# Design review: a nanobody against Immunity protein 22

Target, bacterial Immunity protein 22: MASNKQCFLVNIWIGIADENFGNYIDQDRYGDECAFCQDIGQRYDVDTFSVYVAENLVDLDDLIVEIPFSESYEDVLIGKCNEIGLTKANAYISILNEKLEIADKTKDFSGLRFIGTFYYYLPDEWSKNGVI

Starting nanobody: QVQLQESGGGLVQAGGSLRLSCAASERSSNINAMGWYRQAPGKEREFVATISSKAAKFYADSVKGRFTISRDNAKNTVYLQMNSLKPEDTAVYYCAALIRRGRVVNDYWGQGTQVTVSS

A model of the two together, with the target as the first chain:
Amino acid sequence: MASNKQCFLVNIWIGIADENFGNYIDQDRYGDECAFCQDIGQRYDVDTFSVYVAENLVDLDDLIVEIPFSESYEDVLIGKCNEIGLTKANAYISILNEKLEIADKTKDFSGLRFIGTFYYYLPDEWSKNGVI
Amino acid sequence: QVQLQESGGGLVQAGGSLRLSCAASERSSNINAMGWYRQAPGKEREFVATISSKAAKFYADSVKGRFTISRDNAKNTVYLQMNSLKPEDTAVYYCAALIRRGRVVNDYWGQGTQVTVSS
């Protein structure tokens, strides 16, 4: 972008994955019947999809640093999680570069909560935006 | 000090393939993202592909389906497999990394490798 204004999106779910979580997100096995895909209104691109499930609950800070490009949005994300009382979790989902039309953003996503959509920057944009 | 070392560039005919590599002299746990940019003569540097530490990746529209980015964390190396090359892919290709140490985040760049696609 000529004005250094290209912003990229990331959609983030965080919480405590329930016992069905693996099946819930399994697009390869269930195709169009994947429950997560139905809840977000589309199939996800495996290249821009990221998921992590820890065996035990961890502090929110330890989980969030593992989310793709979190250095761009971690302070805002932590703030939103605190507002809703989410201080420990074991799992996240992130989806890059999609403007999702989620019918019910407040529903339970197999133990996770939809936290929101955030902006992140690539290396070239990072230094240009003066965050350093 | 972080160094990024690109390799694999060269001259290839249209329709051919090349594989670029970029090795980083940094701990893999500190490397949040690595990617490729390119700059053709007289043009602005443009994004090509990126891969995060958790293997989330995406591509510029102009290269989707033809280029594949991958990462070997054990070697701190990112690869760009370029297939079905076109003359418009001719450019200097730069490796870039976003490196986090504590709360300090910086971007680092390689010196570039020339890719030339003849028609």

Every structure here is predicted, and every binding outcome comes from scoring those models rather than from measurement.

## CDR3 and CDR2 contacts

Round 1 makes R100H+D107K in the binder's CDR3. Arg100 forms a salt bridge with target Glu74, while Asp107 rests against target Pro123 and hydrogen-bonds to Ser127. The variant underperforms in silico, so the starting design remains the baseline. No reliable pose emerges. Mostly neutral histidine may be a poor partner for Glu74, but the charge reversal at 107 could matter as much.

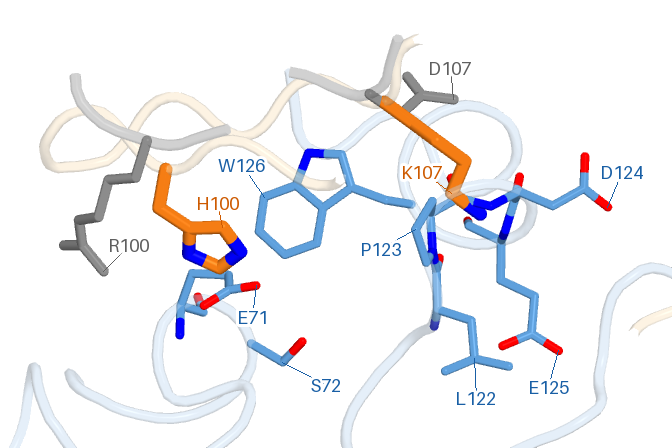
R100H+D107K overlaid on the baseline pose near target Glu71, Pro123 and Trp126, with old side chains gray, new ones orange and target residues blue. Here and below, any dashes link polar atoms that lie close in one sampled model; a bond that most other predictions lack is treated as absent in the text.

Round 2 tries A56N+V105L. Binder Ala56 touches target Pro68, and binder Val105 lies against target Glu71 and Trp126, its backbone hydrogen-bonding to the latter. The result is a predicted loss. The binder's placement is uncertain, though both replacements are larger and might crowd their neighbours.

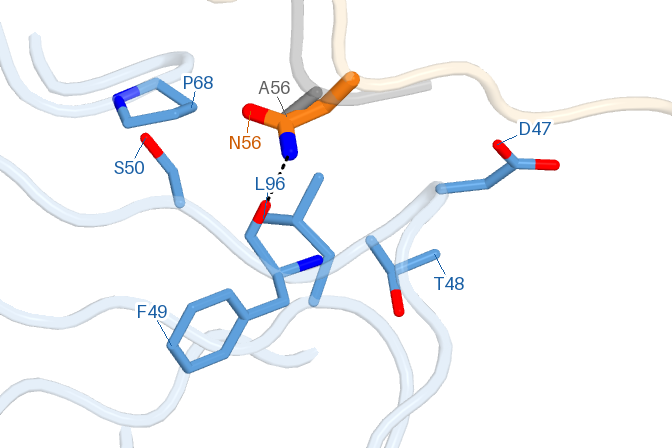
A56N beside target Asp47, Thr48, Pro68 and Leu96.

In round 3, K57Q+V105T alters the same valine along with Lys57, which holds target Asp47 through a salt bridge and a backbone-to-backbone hydrogen bond. This pair is far inferior by the score. There is no dependable model to inspect; removing a charge opposite Asp47 and putting a hydroxyl beside Trp126 are both plausible costs.

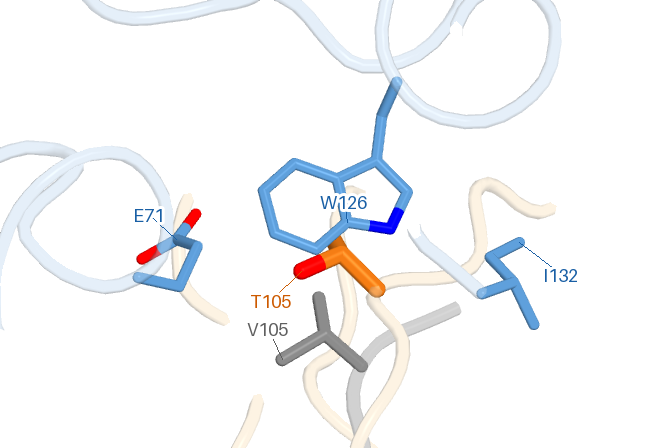
V105T overlaid on the baseline pose, with target Glu71, Trp126 and Ile132.

Round 4 rewrites CDR2 with S52V+A56K+K57N+F58H. Binder Ser52 contacts target Pro68 and Phe69, Ala56 and Lys57 meet Pro68 and Asp47 respectively, and Phe58 sits among target Phe8, Asn97, Tyr120 and Leu122. The set is predicted to impair binding. Its contacts cannot be read with confidence. Histidine may be too polar for the site around 58, but no change is isolated.

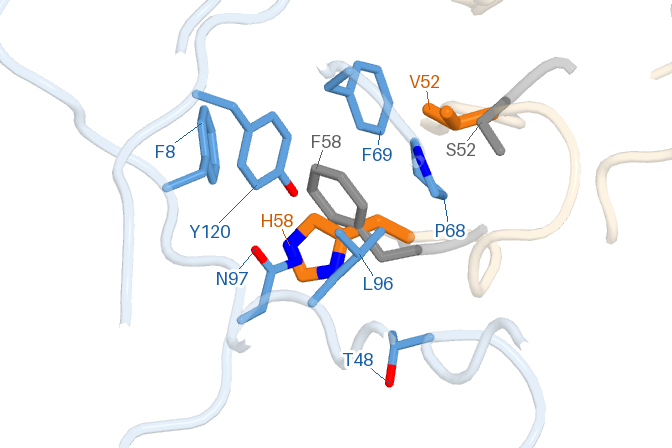
S52V+F58H placed on the baseline pose near target Phe8, Pro68, Phe69 and Tyr120.

Round 5 combines S52N+A56R+N106D+D107F. Binder Ser52 and Ala56 both touch target Pro68, Asn106 has no consistent partner, and Asp107 meets target Pro123 and Ser127. The variant is inferior by the score and is set aside. It finds no well-defined pose, so crowding near Pro68 is only a possibility.

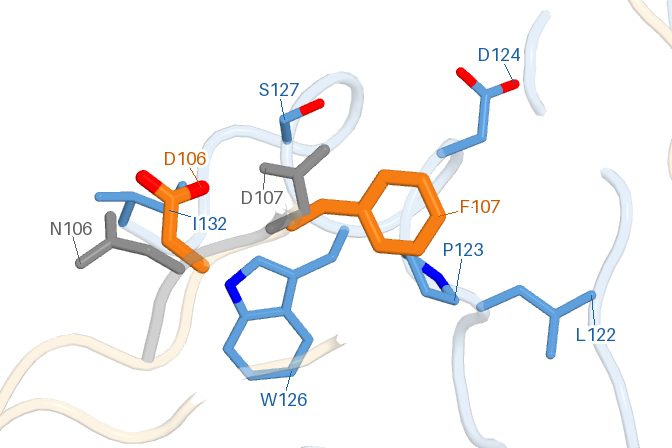
N106D+D107F overlaid on the baseline pose beside target Pro123, Asp124, Trp126 and Ser127.

## CDR2 near target Glu66 and Asp47

Round 6 makes one change, S53K, at a CDR2 serine with no lasting target contact. It brings a large predicted gain and becomes the baseline. Lys53 only grazes target Glu66, while binder Asn32 and Val105 lose their packing against target Glu71 and Trp126 respectively, and binder Asp107 loses its bond to Ser127. These contacts do not explain the gain. Longer-range attraction between the added positive charge and this acidic surface may.

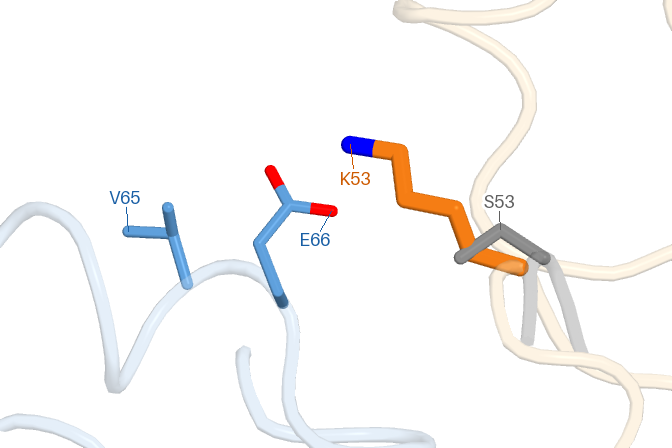
S53K with target Val65 and Glu66.

Round 7 applies T50F+K57H. Binder Thr50 just brushes target Phe69, and Lys57 lies against target Asp47, paired with its backbone. The variant outperforms the baseline in silico, and both changes carry forward. Phe50 reaches target Leu122 and Pro123, His57 keeps the backbone pairing and adds hydrogen bonding to Asp47, and binder Ala56 now touches target Thr48. Either covering nonpolar surface with the phenyl ring or the added bonding could account for the gain.

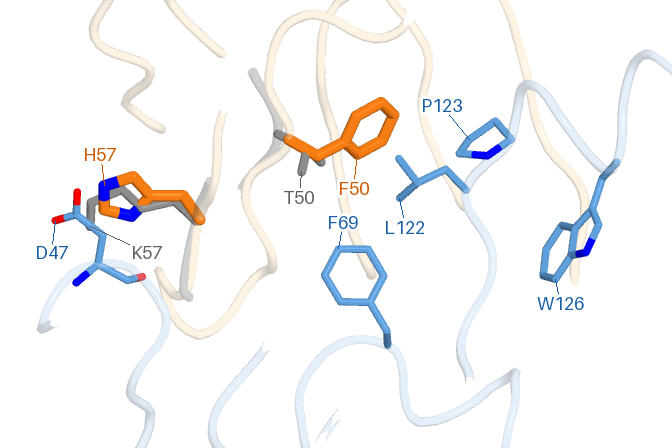
T50F+K57H among target Asp47, Phe69, Leu122 and Pro123.

## The loops around target Phe69 and Glu71

Round 8 tests A56V+F58E+A97V+R100N. Binder Ala56 contacts target Thr48, Pro68 and Leu96, and Phe58 nestles among target Phe8, Phe69, Leu96, Tyr120 and Leu122. In CDR3, Ala97 skims target Pro123 and Arg100 pairs with Glu74. The predicted loss is large, and no trustworthy pose results. A carboxylate in a hydrophobic pocket and the removal of a salt-bridging arginine are both likely liabilities.

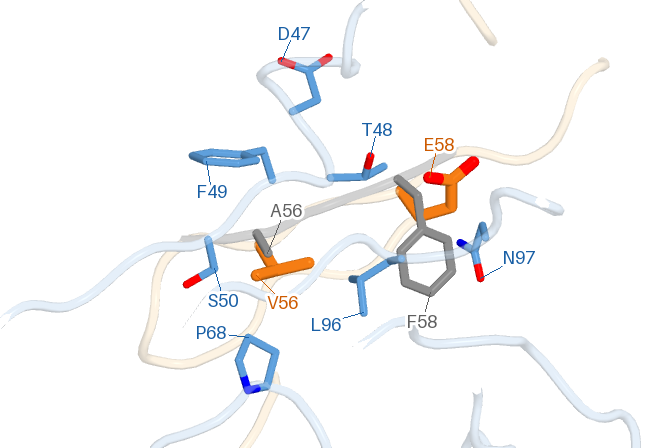
A56V+F58E superimposed on the baseline pose near target Thr48, Pro68, Leu96 and Asn97.

Round 9 introduces N32R+F50W+F58W+L98V. Asn32 in CDR1 hydrogen-bonds to target Glu71, binder Phe50 and Phe58 occupy the nonpolar sites just described, and binder Leu98 touches target Phe69 and Pro123. The combination underperforms badly in silico. Its geometry is unresolved; the tryptophans may be too bulky, or valine too short to replace leucine.

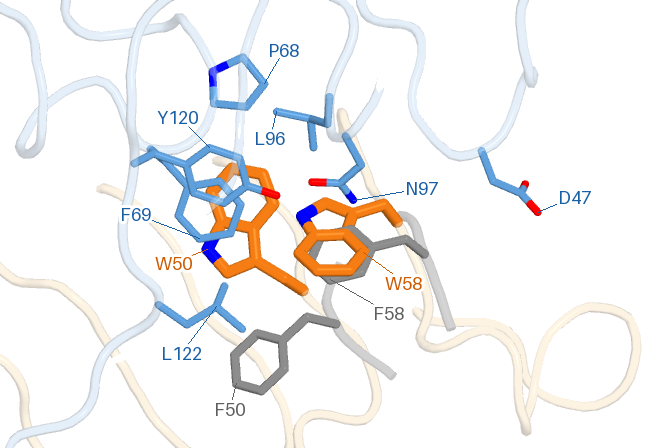
F50W+F58W with target Pro68, Phe69, Leu96, Tyr120 and Leu122.

Round 10 makes N32Y+K54F+A97V+L98I. Binder Lys54 forms a salt bridge with target Glu66, Asn32 bonds to target Glu71, and Ala97 and Leu98 lie by target Pro123. The changes are predicted to impair binding severely, and the baseline stands. With no settled pose, one can only suspect that nonpolar rings suit the two glutamates less than the polar groups they replace.

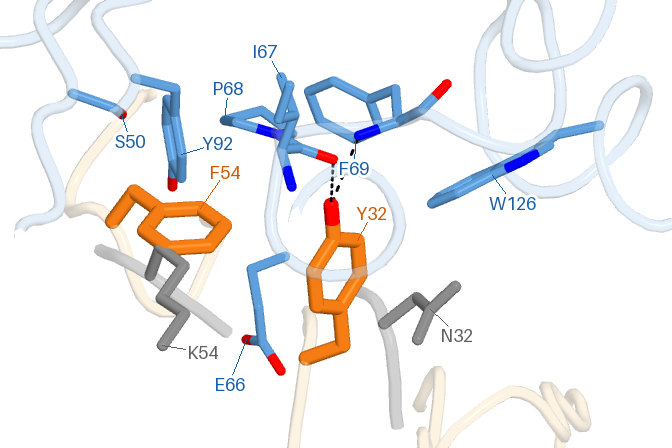
N32Y+K54F near target Glu66, Pro68, Phe69 and Tyr92.

## The CDR2 stretch from 52 to 58

Round 11 tests K54H alone, replacing the lysine that pairs with target Glu66. The variant is about level with the baseline by the score and is not adopted. His54 still lies against Glu66, with a hydrogen bond in place of the salt bridge. This suggests that a polar contact can substitute for a full charge here.

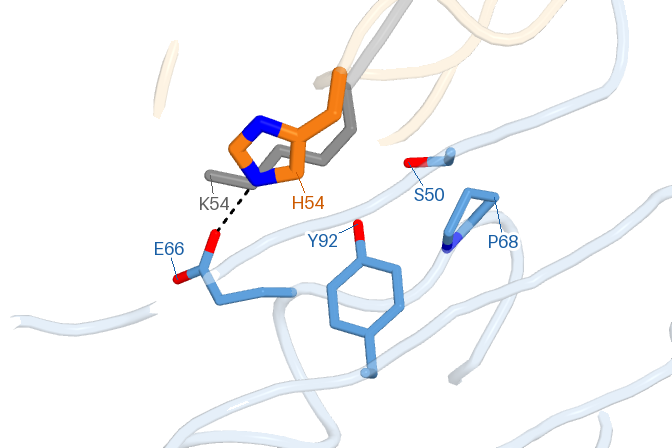
K54H beside target Ser50, Glu66, Pro68 and Tyr92.

Round 12 brings S52F+A55Q+F58L+L98F. Binder Ser52 touches target Pro68, Ala55 barely reaches target Asp47, Phe58 fills its pocket, and Leu98 meets target Phe69 and Pro123. A large predicted loss follows. The binder shifts: Phe52 contacts Pro68 and Phe69, Leu58 retains only Phe69, and Gln55 and Phe98 have no steady partners. Binder Asn32 and Phe47 also let go of target Glu71 and Leu122. The new rings at 52 and 98 may force this displacement.

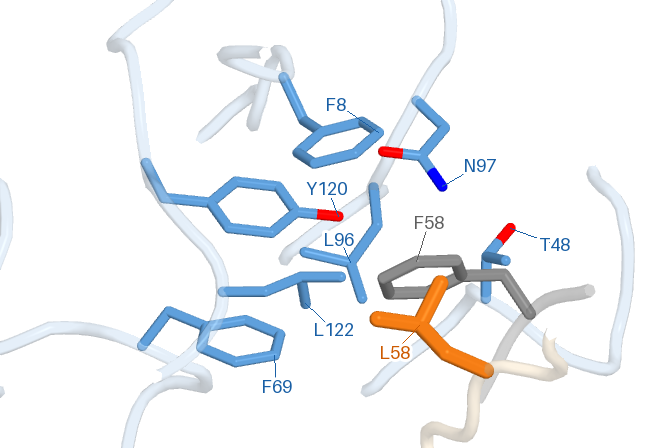
F58L among target Phe8, Phe69, Leu96, Tyr120 and Leu122.

Round 13 pairs S52Y+H57Y, replacing the serine against target Pro68 and the histidine bonded to target Asp47. It is inferior to the baseline by the score. In a shifted pose, the binder's Tyr52 packs along target Ile67 to Phe69 and hydrogen-bonds to Glu71 and the backbone of Phe69 and Ser70. Tyr57 disengages, however, and binder Phe47 and Phe50 leave target Leu122 for Val131 and Trp126. The new contacts apparently fail to repay the lost ones.

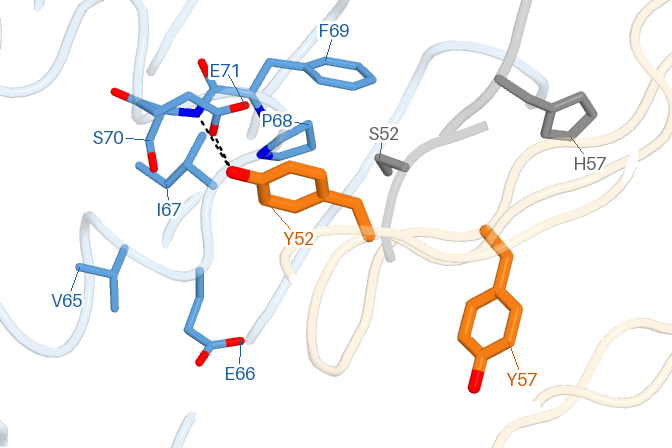
S52Y+H57Y with the target segment from Val65 to Glu71.

Round 14 applies K54H+A55G+H57K+F58L. Binder Lys54 pairs with target Glu66, Ala55 and His57 face target Asp47, and Phe58 sits in the hydrophobic pocket. This set is predicted to improve binding and becomes the baseline. His54 bonds to Glu66 and also packs against target Tyr52 and Tyr92. Gly55 grazes Asp47, Lys57 preserves the backbone pairing, and Leu58 contacts target Phe69, Leu96 and Tyr120.

Elsewhere, binder Asn32 trades target Glu71 for the backbone of Val65, and Arg100 gains target Val65 and Ser70. Since K54H alone is neutral, the gain seems to need the other changes; flexible glycine may let histidine settle against the tyrosines.

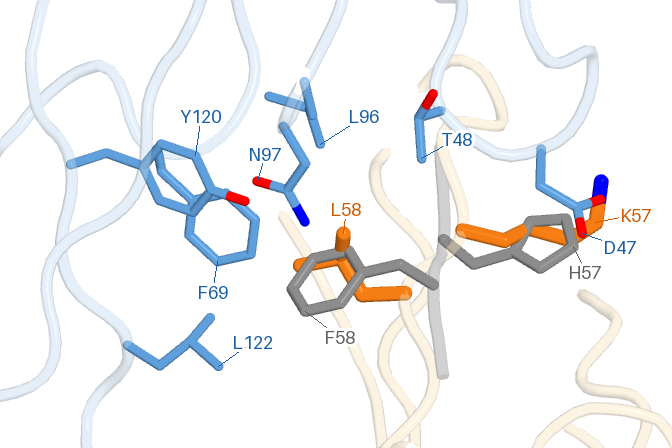
H57K+F58L near target Asp47, Phe69, Leu96 and Tyr120.

## The hydrophobic pocket and the acidic patches

Round 15 makes L58Q+R103E. Binder Leu58 contacts target Phe69, Leu96 and Tyr120, and Arg103 forms salt bridges with target Glu74 and Asp75. The pair underperforms in silico. Gln58 touches target Phe8 and bonds to Tyr120 but gives up leucine's packing, while Glu103 has no stable contact. Charge repulsion and poorer hydrophobic burial are both plausible causes.

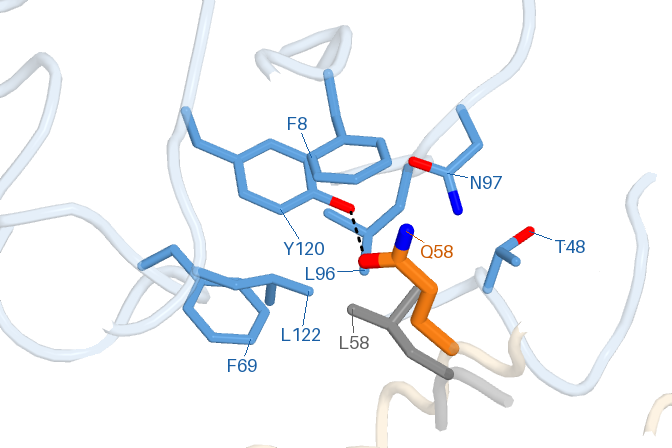
L58Q with target Phe8, Phe69, Leu96 and Tyr120.

Round 16 tries H54S, at the histidine that touches target Tyr52, Glu66 and Tyr92. The outcome is a predicted loss. Ser54 hydrogen-bonds to target Ser50 instead, and binder Lys53 no longer rests on Glu66. Serine is probably too short to engage Glu66 as lysine and histidine both do.

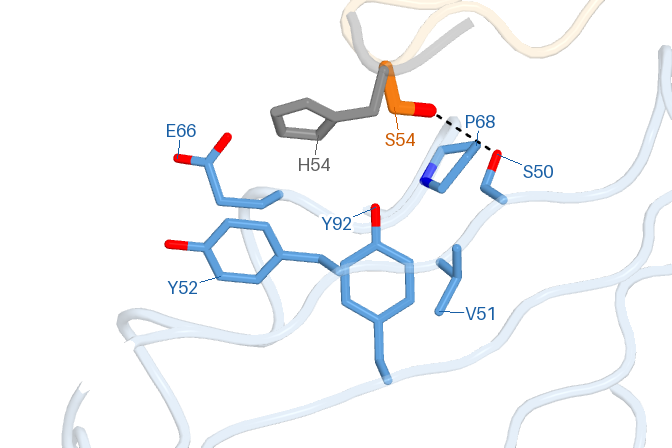
H54S among target Ser50, Tyr52, Glu66 and Tyr92.

Round 17 combines N32L+L98Y+G102K+R103H. Binder Asn32 bonds to the backbone of target Val65, which Gly102 lightly touches; Leu98 meets target Glu71, and Arg103 bridges target Glu74 and Asp75. The variant is inferior by the score and is dropped. The pose moves, with Tyr98 bonding to Glu71 and packing against target Pro123 and Trp126. Leu32 hardly reaches Val65, and Lys102 and His103 find no regular partner. Losing the salt bridges and the backbone bond may outweigh what tyrosine adds.

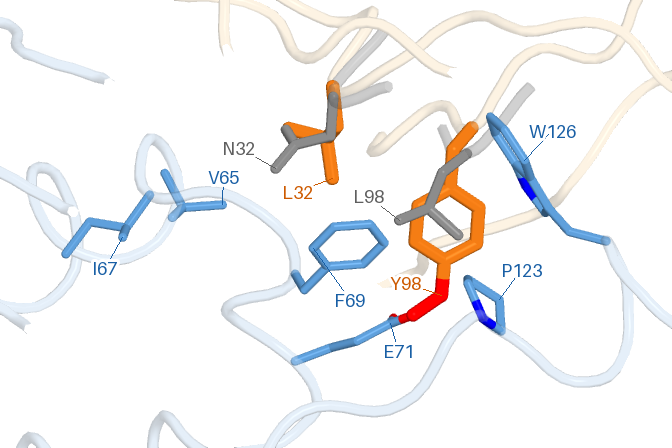
N32L+L98Y near target Val65, Glu71, Pro123 and Trp126.

## The interface as a whole

The best design is the round 14 variant, which has a confidently predicted interface and is far superior to the start by the score. It carries T50F+S53K+K54H+A55G+F58L, with position 57 back at lysine.

Final sequence: QVQLQESGGGLVQAGGSLRLSCAASERSSNINAMGWYRQAPGKEREFVAFISKHGAKLYADSVKGRFTISRDNAKNTVYLQMNSLKPEDTAVYYCAALIRRGRVVNDYWGQGTQVTVSS

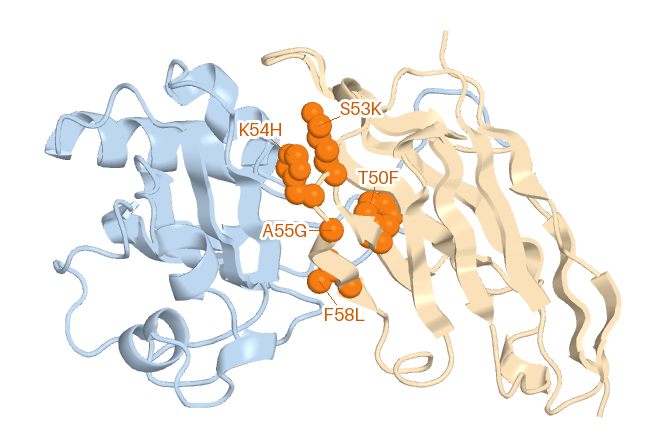
The final complex, with the target pale blue, the binder pale orange and side chains that differ from the start as orange spheres.

The predictions favor a binder that meets this target's acidic patches with positive charge: Lys53 by target Glu66, and Arg100 and Arg103 by the helix bearing Glu74 and Asp75. Lys53 has the clearest support, since the arginines are only changed alongside other residues. Binder position 54 does best with a polar side chain that reaches Glu66, either histidine or lysine. The same two residues at 57 keep the backbone pairing with target Asp47.

For nonpolar contact, the models favor Phe50 and either leucine or phenylalanine at 58, facing the target surface around Phe69, Leu96, Tyr120 and Leu122. Binder Asn32, Leu98 and Val105 are retained along the target's Val65 to Glu71 stretch, while framework Phe47, Tyr37 and Trp109 meet target Leu122, Asp124 and Ser127.

The predictions disfavor serine at 54. On the weaker evidence of combined changes, they also argue against larger side chains at 52 and 56, polar or charged ones at 58, and replacing either Arg100 or Arg103. Bulky aromatics that gain local contacts while the rest of the binder shifts are likewise predicted to be a poor trade.